# A nanobody against a bacterial lipocalin-type protein

The target is a lipocalin/cytosolic fatty-acid binding domain-containing protein from a Gammaproteobacteria bacterium: MTNLRGTWYAVGVSGDTQAGQMDETVRCKIVVSSTGAIPATGSSCYVRDYTGLSTKSIPSGSLSVSSACAVTGSLRMCQSGTCDTFRVQHAQMAKDYFTFTLVGYYLSDPDVVAFLDVVKQ

The starting binder is a nanobody: QVKLEESGGGLVQAGGSLRLSCAASERTLSNYPMAWFRQAPGAEREFVAVISSSDGFAYYADSVKGRFTISRDNAKVTVYLQMNNLKREDTAVYFCAVLRRSSNLDLLRRVLYWGQGTQVTVSS

The site spans several strands and loops. The binder's CDR3 lies among the target's acidic D16, D23, E24, D49 and D109 and reaches residues 78–84, while CDR2 touches target T82 and S108. Numbering runs sequentially along each chain, without an antibody scheme.

All structures and outcomes here come from computation, not experiment. Each variant is built on and compared with the working design, the best so far.

## 1. R101K and D106N

This pair leaves predicted binding about the same and is not kept. Lysine preserves the positive charge at binder position 101, trading arginine's salt bridge with target D16 for one with D111 and a hydrogen bond to Q18. Binder residue 106 only grazes target Q79 either way.

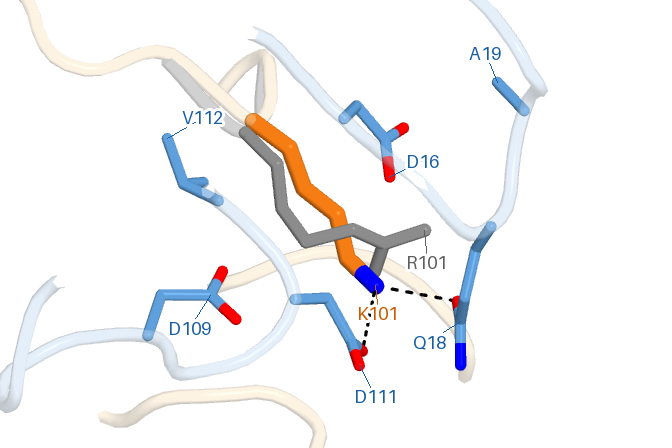
R101K near target D16, Q18 and D111, with the old side chain gray, the new one orange and target residues blue. Each close-up shows one of several predicted models, with close polar atoms joined by dashes; the text follows the consensus of the predictions, so the two can differ.

## 2. Y59L and S102R

The model finds this variant about as likely to bind, and the working design stands. Binder residue 59 shifts from target T82 to S108. Binder R102 gives up serine's hydrogen bond to target E24 but bonds to Q21 and takes over the D23 salt bridge from binder R100, so gains and losses may cancel.

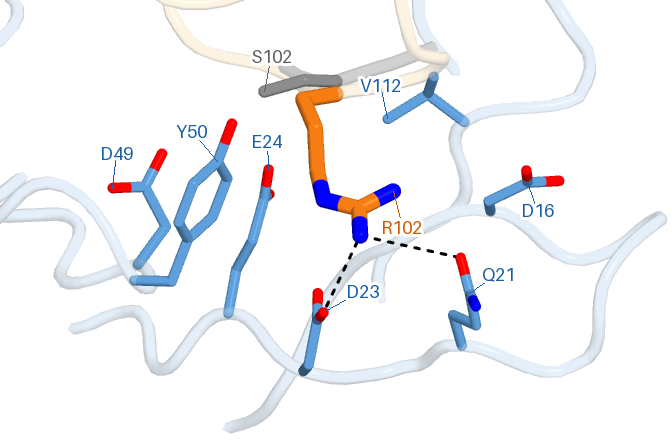
S102R with target Q21, D23 and E24.

## 3. F57R, R100P and R101Y

Together these are predicted to weaken binding greatly, and are dropped. Replacing both CDR3 arginines removes salt bridges to target D23 and D16, while binder residue 57 leaves target S108 and merely brushes P110. Losing charge against an acidic surface is a plausible cause, though no substitution is isolated.

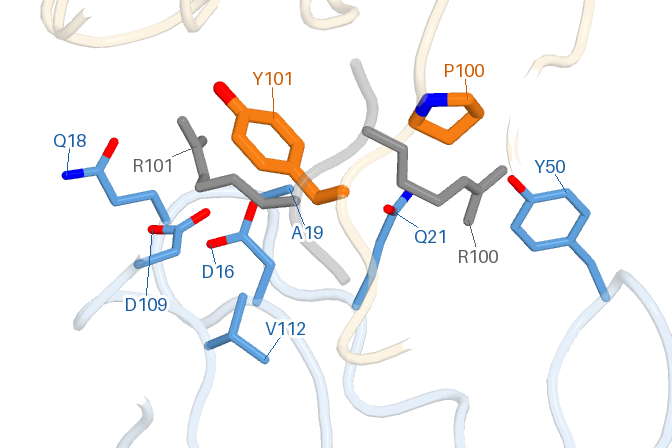
R101Y and R100P with target D16, Q18 and Y50.

## 4. S103V

This substitution alone makes the binder far less likely to bind, by the model, and is discarded. Valine keeps the backbone hydrogen bonds to target E24 and K56 and touches V47 and Y106, but cannot make serine's side-chain bonds to E24 and K56. Hydrophobic contact appears a poor replacement for a hydroxyl between charged groups.

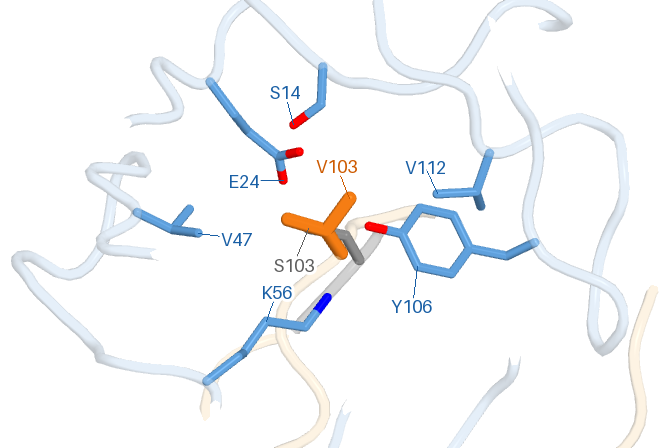
S103V among target E24, V47, K56 and Y106.

## 5. R100Q

Predicted binding weakens, so arginine stays. Glutamine still lies against target Y50 and adds a hydrogen bond to it, but the salt bridge to D23 disappears, as does binder S102's bond to target E24. This suggests that charge matters here beyond simple polarity.

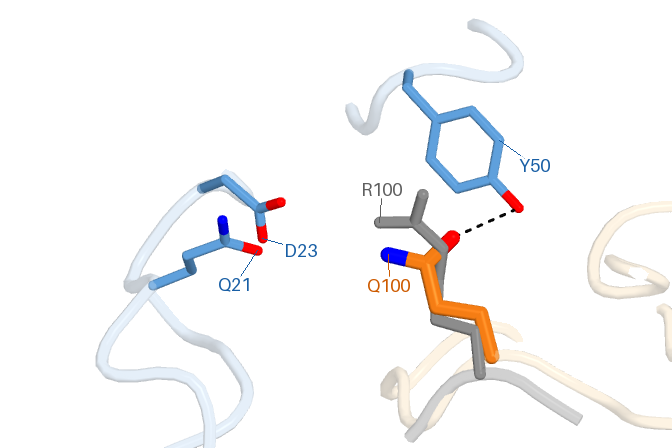
R100Q beside target D23 and Y50.

## 6. D106T and R109H

The model sees little change in binding, and neither is adopted. Binder T106 forms hydrogen bonds to target Q79 and S80, where aspartate scarcely reached Q79. Binder H109 keeps arginine's backbone bond to target Y50 and its contact with T51. Extra hydrogen bonds need not bring a predicted gain.

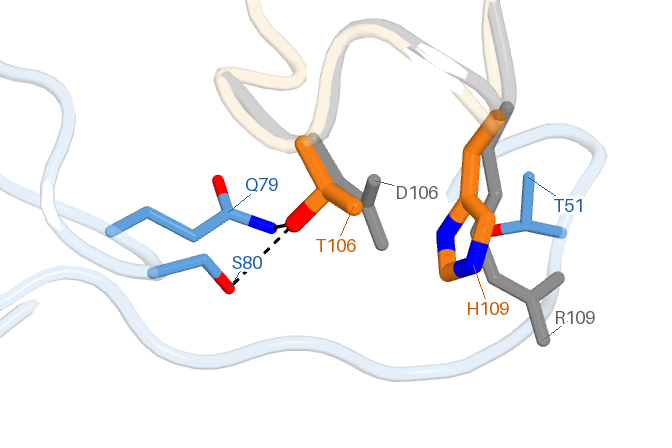
R109H and D106T with target T51, Q79 and S80.

## 7. S103F, N104W and L105F

This variant is far less likely to bind, by the model, and is set aside. It cannot be placed reliably on the target, so its contacts are unknown. The original residues bonded to target E24, K56, D49, T51 and Q79 and rested along C78–D84. Three bulky rings may simply not fit.

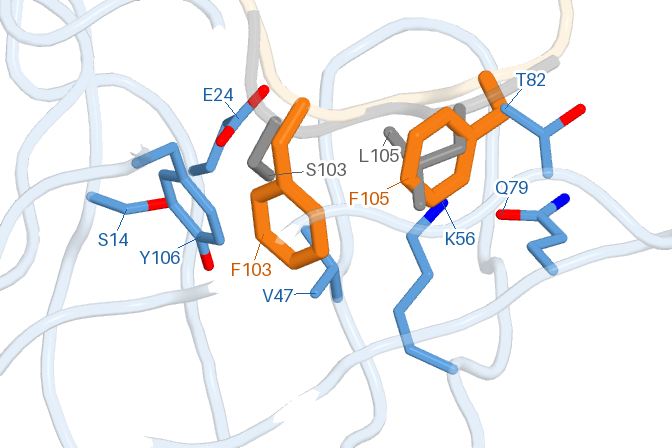
S103F and L105F with target E24, K56, Q79 and T82.

## 8. F57R and R101Y

Predicted binding falls sharply, and the pair is rejected. Binder Y101 touches target D16, Q18, D111 and V112 but cannot form arginine's salt bridge, and binder R57 again loses contact with target S108. Binder R100 also loses its bridge to target D23. Variant 3's proline is thus unnecessary for a large loss, but these two substitutions remain confounded.

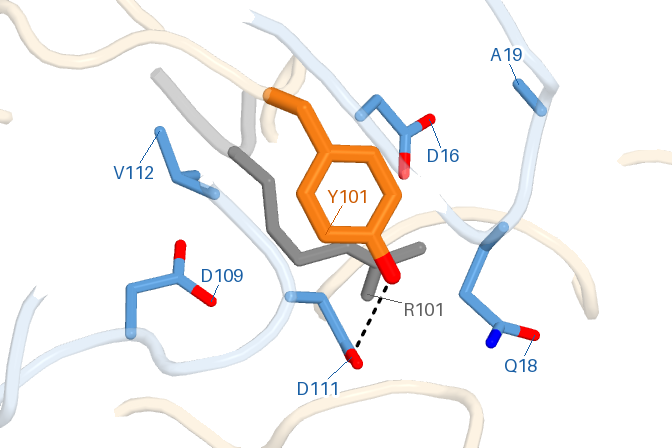
R101Y with target D16, Q18, D111 and V112.

## 9. N31D, S52Y and S54N

These substitutions are predicted to strengthen binding, and all enter the working design. In CDR2, Y52 rests against target S108, which serine hardly reached, and N54 makes a new contact with target P110. Residue 31, in CDR1, has no consistent contact before or after. Longer CDR2 side chains probably help by reaching this loop, though their separate shares are unknown.

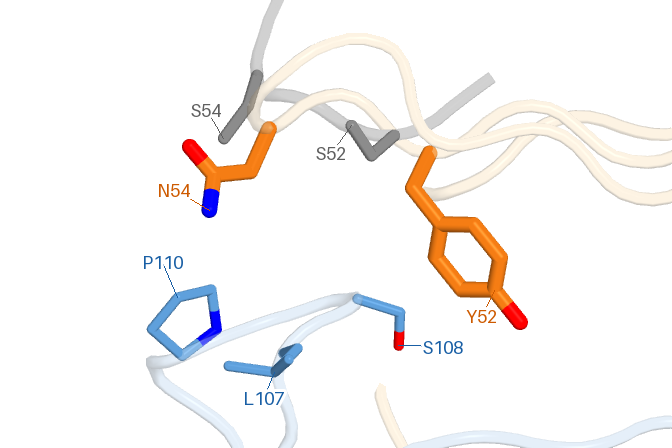
S52Y and S54N beside target L107, S108 and P110.

## 10. N104S

By the model, this variant is more likely to bind, and it becomes the working design. Serine exchanges asparagine's hydrogen bonds with target D49 and Q79 for one with target S54. Binder R100 switches its salt bridge from target D23 to D49, and binder S103's side chain trades target K56 for S14. The smaller residue may let CDR3 settle more favorably.

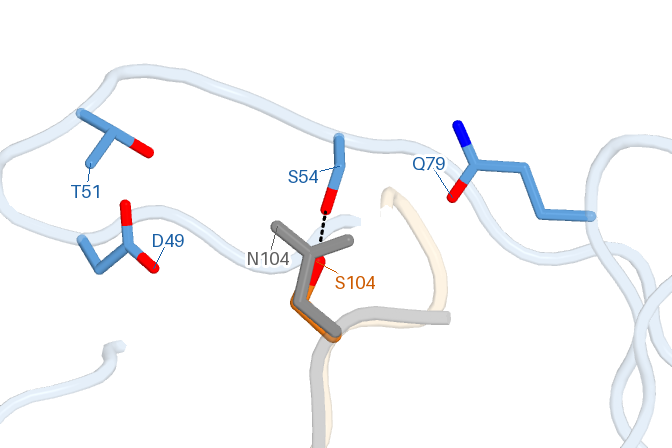
N104S with target D49, T51, S54 and Q79.

## 11. R100W and S102N

A large loss of binding is predicted, and neither is retained. Binder W100 keeps contact with target Y50 but forfeits the D49 salt bridge. Binder N102, although polar, touches target E24 without serine's hydrogen bond. The lost charge echoes R100Q, but either substitution could contribute.

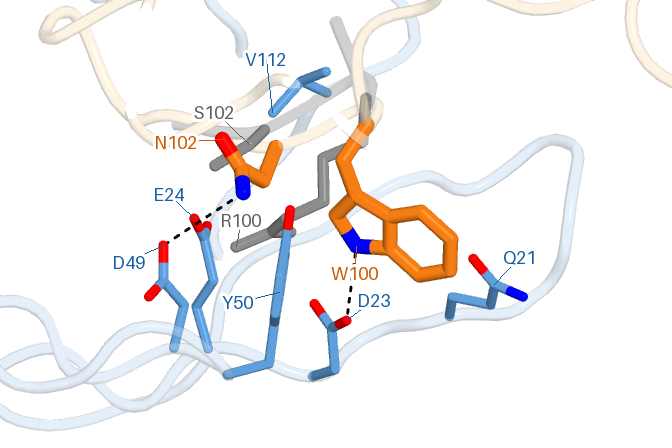
R100W and S102N near target E24, D49 and Y50.

## 12. F57R and S102L

The model rates this variant far less likely to bind, so the working design is unchanged. Binder R57 only skims the target loop where phenylalanine lay against L107 and S108. Binder L102 touches target E24, D49 and Y50 but loses the hydrogen bond to E24. A nonpolar group beside carboxylates may be costly, although F57R clouds the attribution.

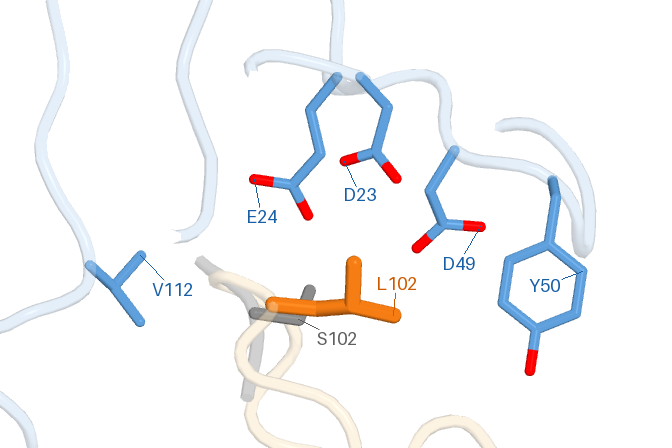
S102L among target E24, D49 and Y50.

## 13. R101L, S103R and D106E

This combination is predicted to weaken binding severely and is dropped. No dependable bound arrangement emerges, so only the old contacts are informative. Leucine cannot replace binder R101's salt bridges to target D16, D109 and D111, and arginine may be too large where binder S103 bonded to target S14 and E24. Binder D106 bonded to target Q79 through its backbone, which glutamate could in principle preserve.

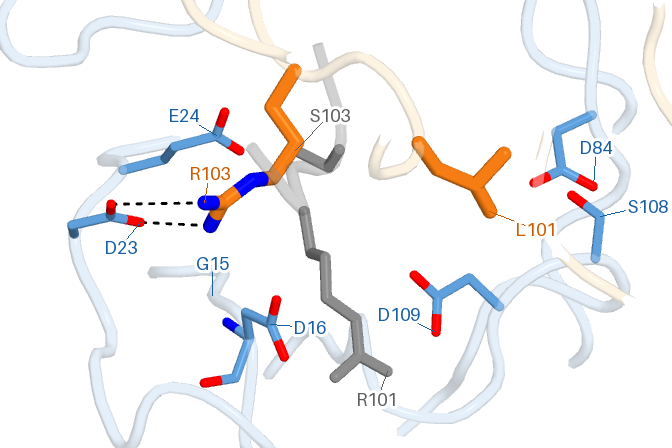
S103R and R101L with target D16, E24 and D109.

## 14. S102F and L107Y

Binding becomes much less likely in the model, and the pair is discarded. Binder residue 107 contacts target T82 either way. Binder F102, like leucine, loses the hydrogen bond to target E24, while salt bridges from binder R100 to target D49 and binder R101 to target D111 vanish. The ring at 102 is the likelier culprit, perhaps disturbing its charged neighbors.

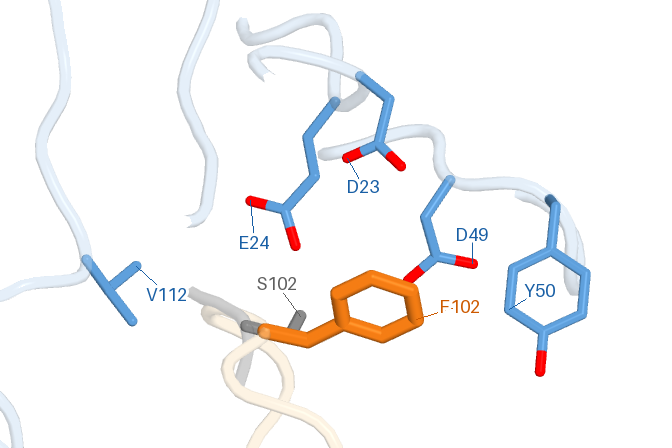
S102F among target E24, D49 and Y50.

## 15. Y52W and R101K

The pair is predicted to strengthen binding and joins the working design. Binder W52 keeps tyrosine's contact with target S108, reaches T82 and hydrogen-bonds to the C83 backbone. Binder N54 gains bonds to the backbone of target L107 and S108, as binder F57 loses contact with both. Binder K101 retains salt bridges to target D109 and D111 but not D16. Since variant 1 carried R101K with little change, tryptophan is the likelier contributor, though the backgrounds differ.

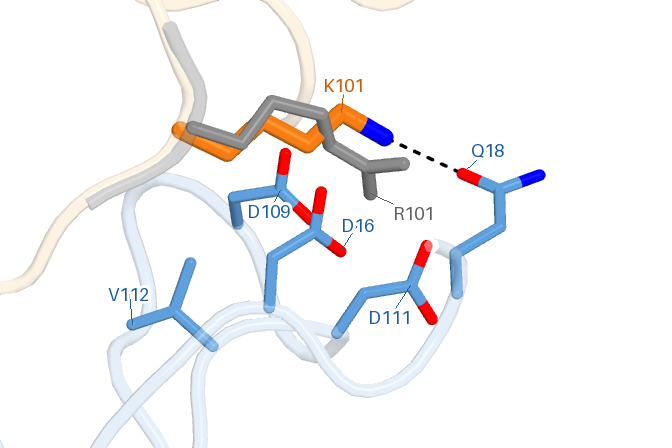
R101K with target D16, Q18, D109 and D111.

## 16. Y59D and R109Q

Weaker binding is predicted, and neither is kept. Binder D59 still touches target T82 but loses tyrosine's hydrogen bonds to R76 and the C83 backbone, and binder W52 loses its C83 bond too. Binder Q109 bonds only to target T51, where arginine also reached G52 and L53. Both positions tolerated changes earlier, so the cost may reflect these particular residues or contacts formed since.

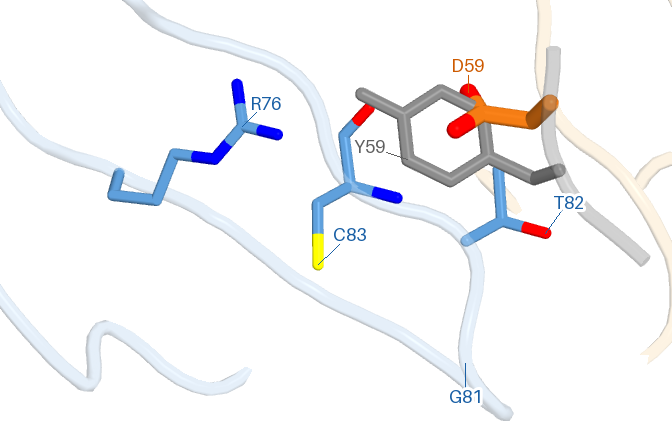
Y59D with target R76, T82 and C83.

## The resulting design

The best design is variant 15, carrying N31D, S52W, S54N, R101K and N104S: QVKLEESGGGLVQAGGSLRLSCAASERTLSDYPMAWFRQAPGAEREFVAVIWSNDGFAYYADSVKGRFTISRDNAKVTVYLQMNNLKREDTAVYFCAVLRKSSSLDLLRRVLYWGQGTQVTVSS

By the model, it is far more likely to bind than the starting nanobody, and its interface is predicted with confidence.

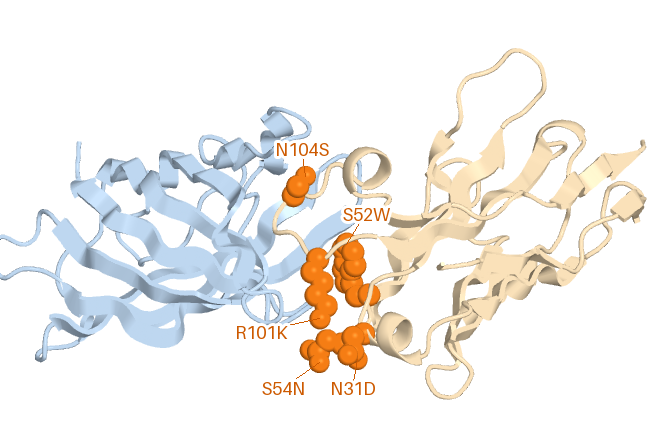
The final complex, with the target pale blue, the binder pale orange and side chains that differ from the start as orange spheres.

## What this target wants

The predictions favor positive charge facing the target's acidic patches: arginine at binder position 100, near target D23 and D49, and lysine or arginine at 101, near target D16, D109 and D111. They also favor small hydroxyl-bearing residues next along CDR3, with binder S103 bonding to target S14 and E24, and binder S104 to target S54. Binder S102 bonds to target E24; only arginine, tested alongside Y59L, replaces it without a predicted loss. Binder L105 and L107 supply hydrophobic contact around target T82, and binder R109 reaches target T51–L53.

In CDR2, the predictions favor W52 and Y59, large aromatics that can hydrogen-bond to the target's C83 backbone, with N54 bonding to the target's L107–S108 backbone.

They argue against removing the charge at binder 100 or 101 and against hydrophobic or bulky residues at 103. Hydrophobic residues at 102 and arginine at 57 also look risky. Only positions 100, 103 and 104 are tested singly, so the other preferences are less certain.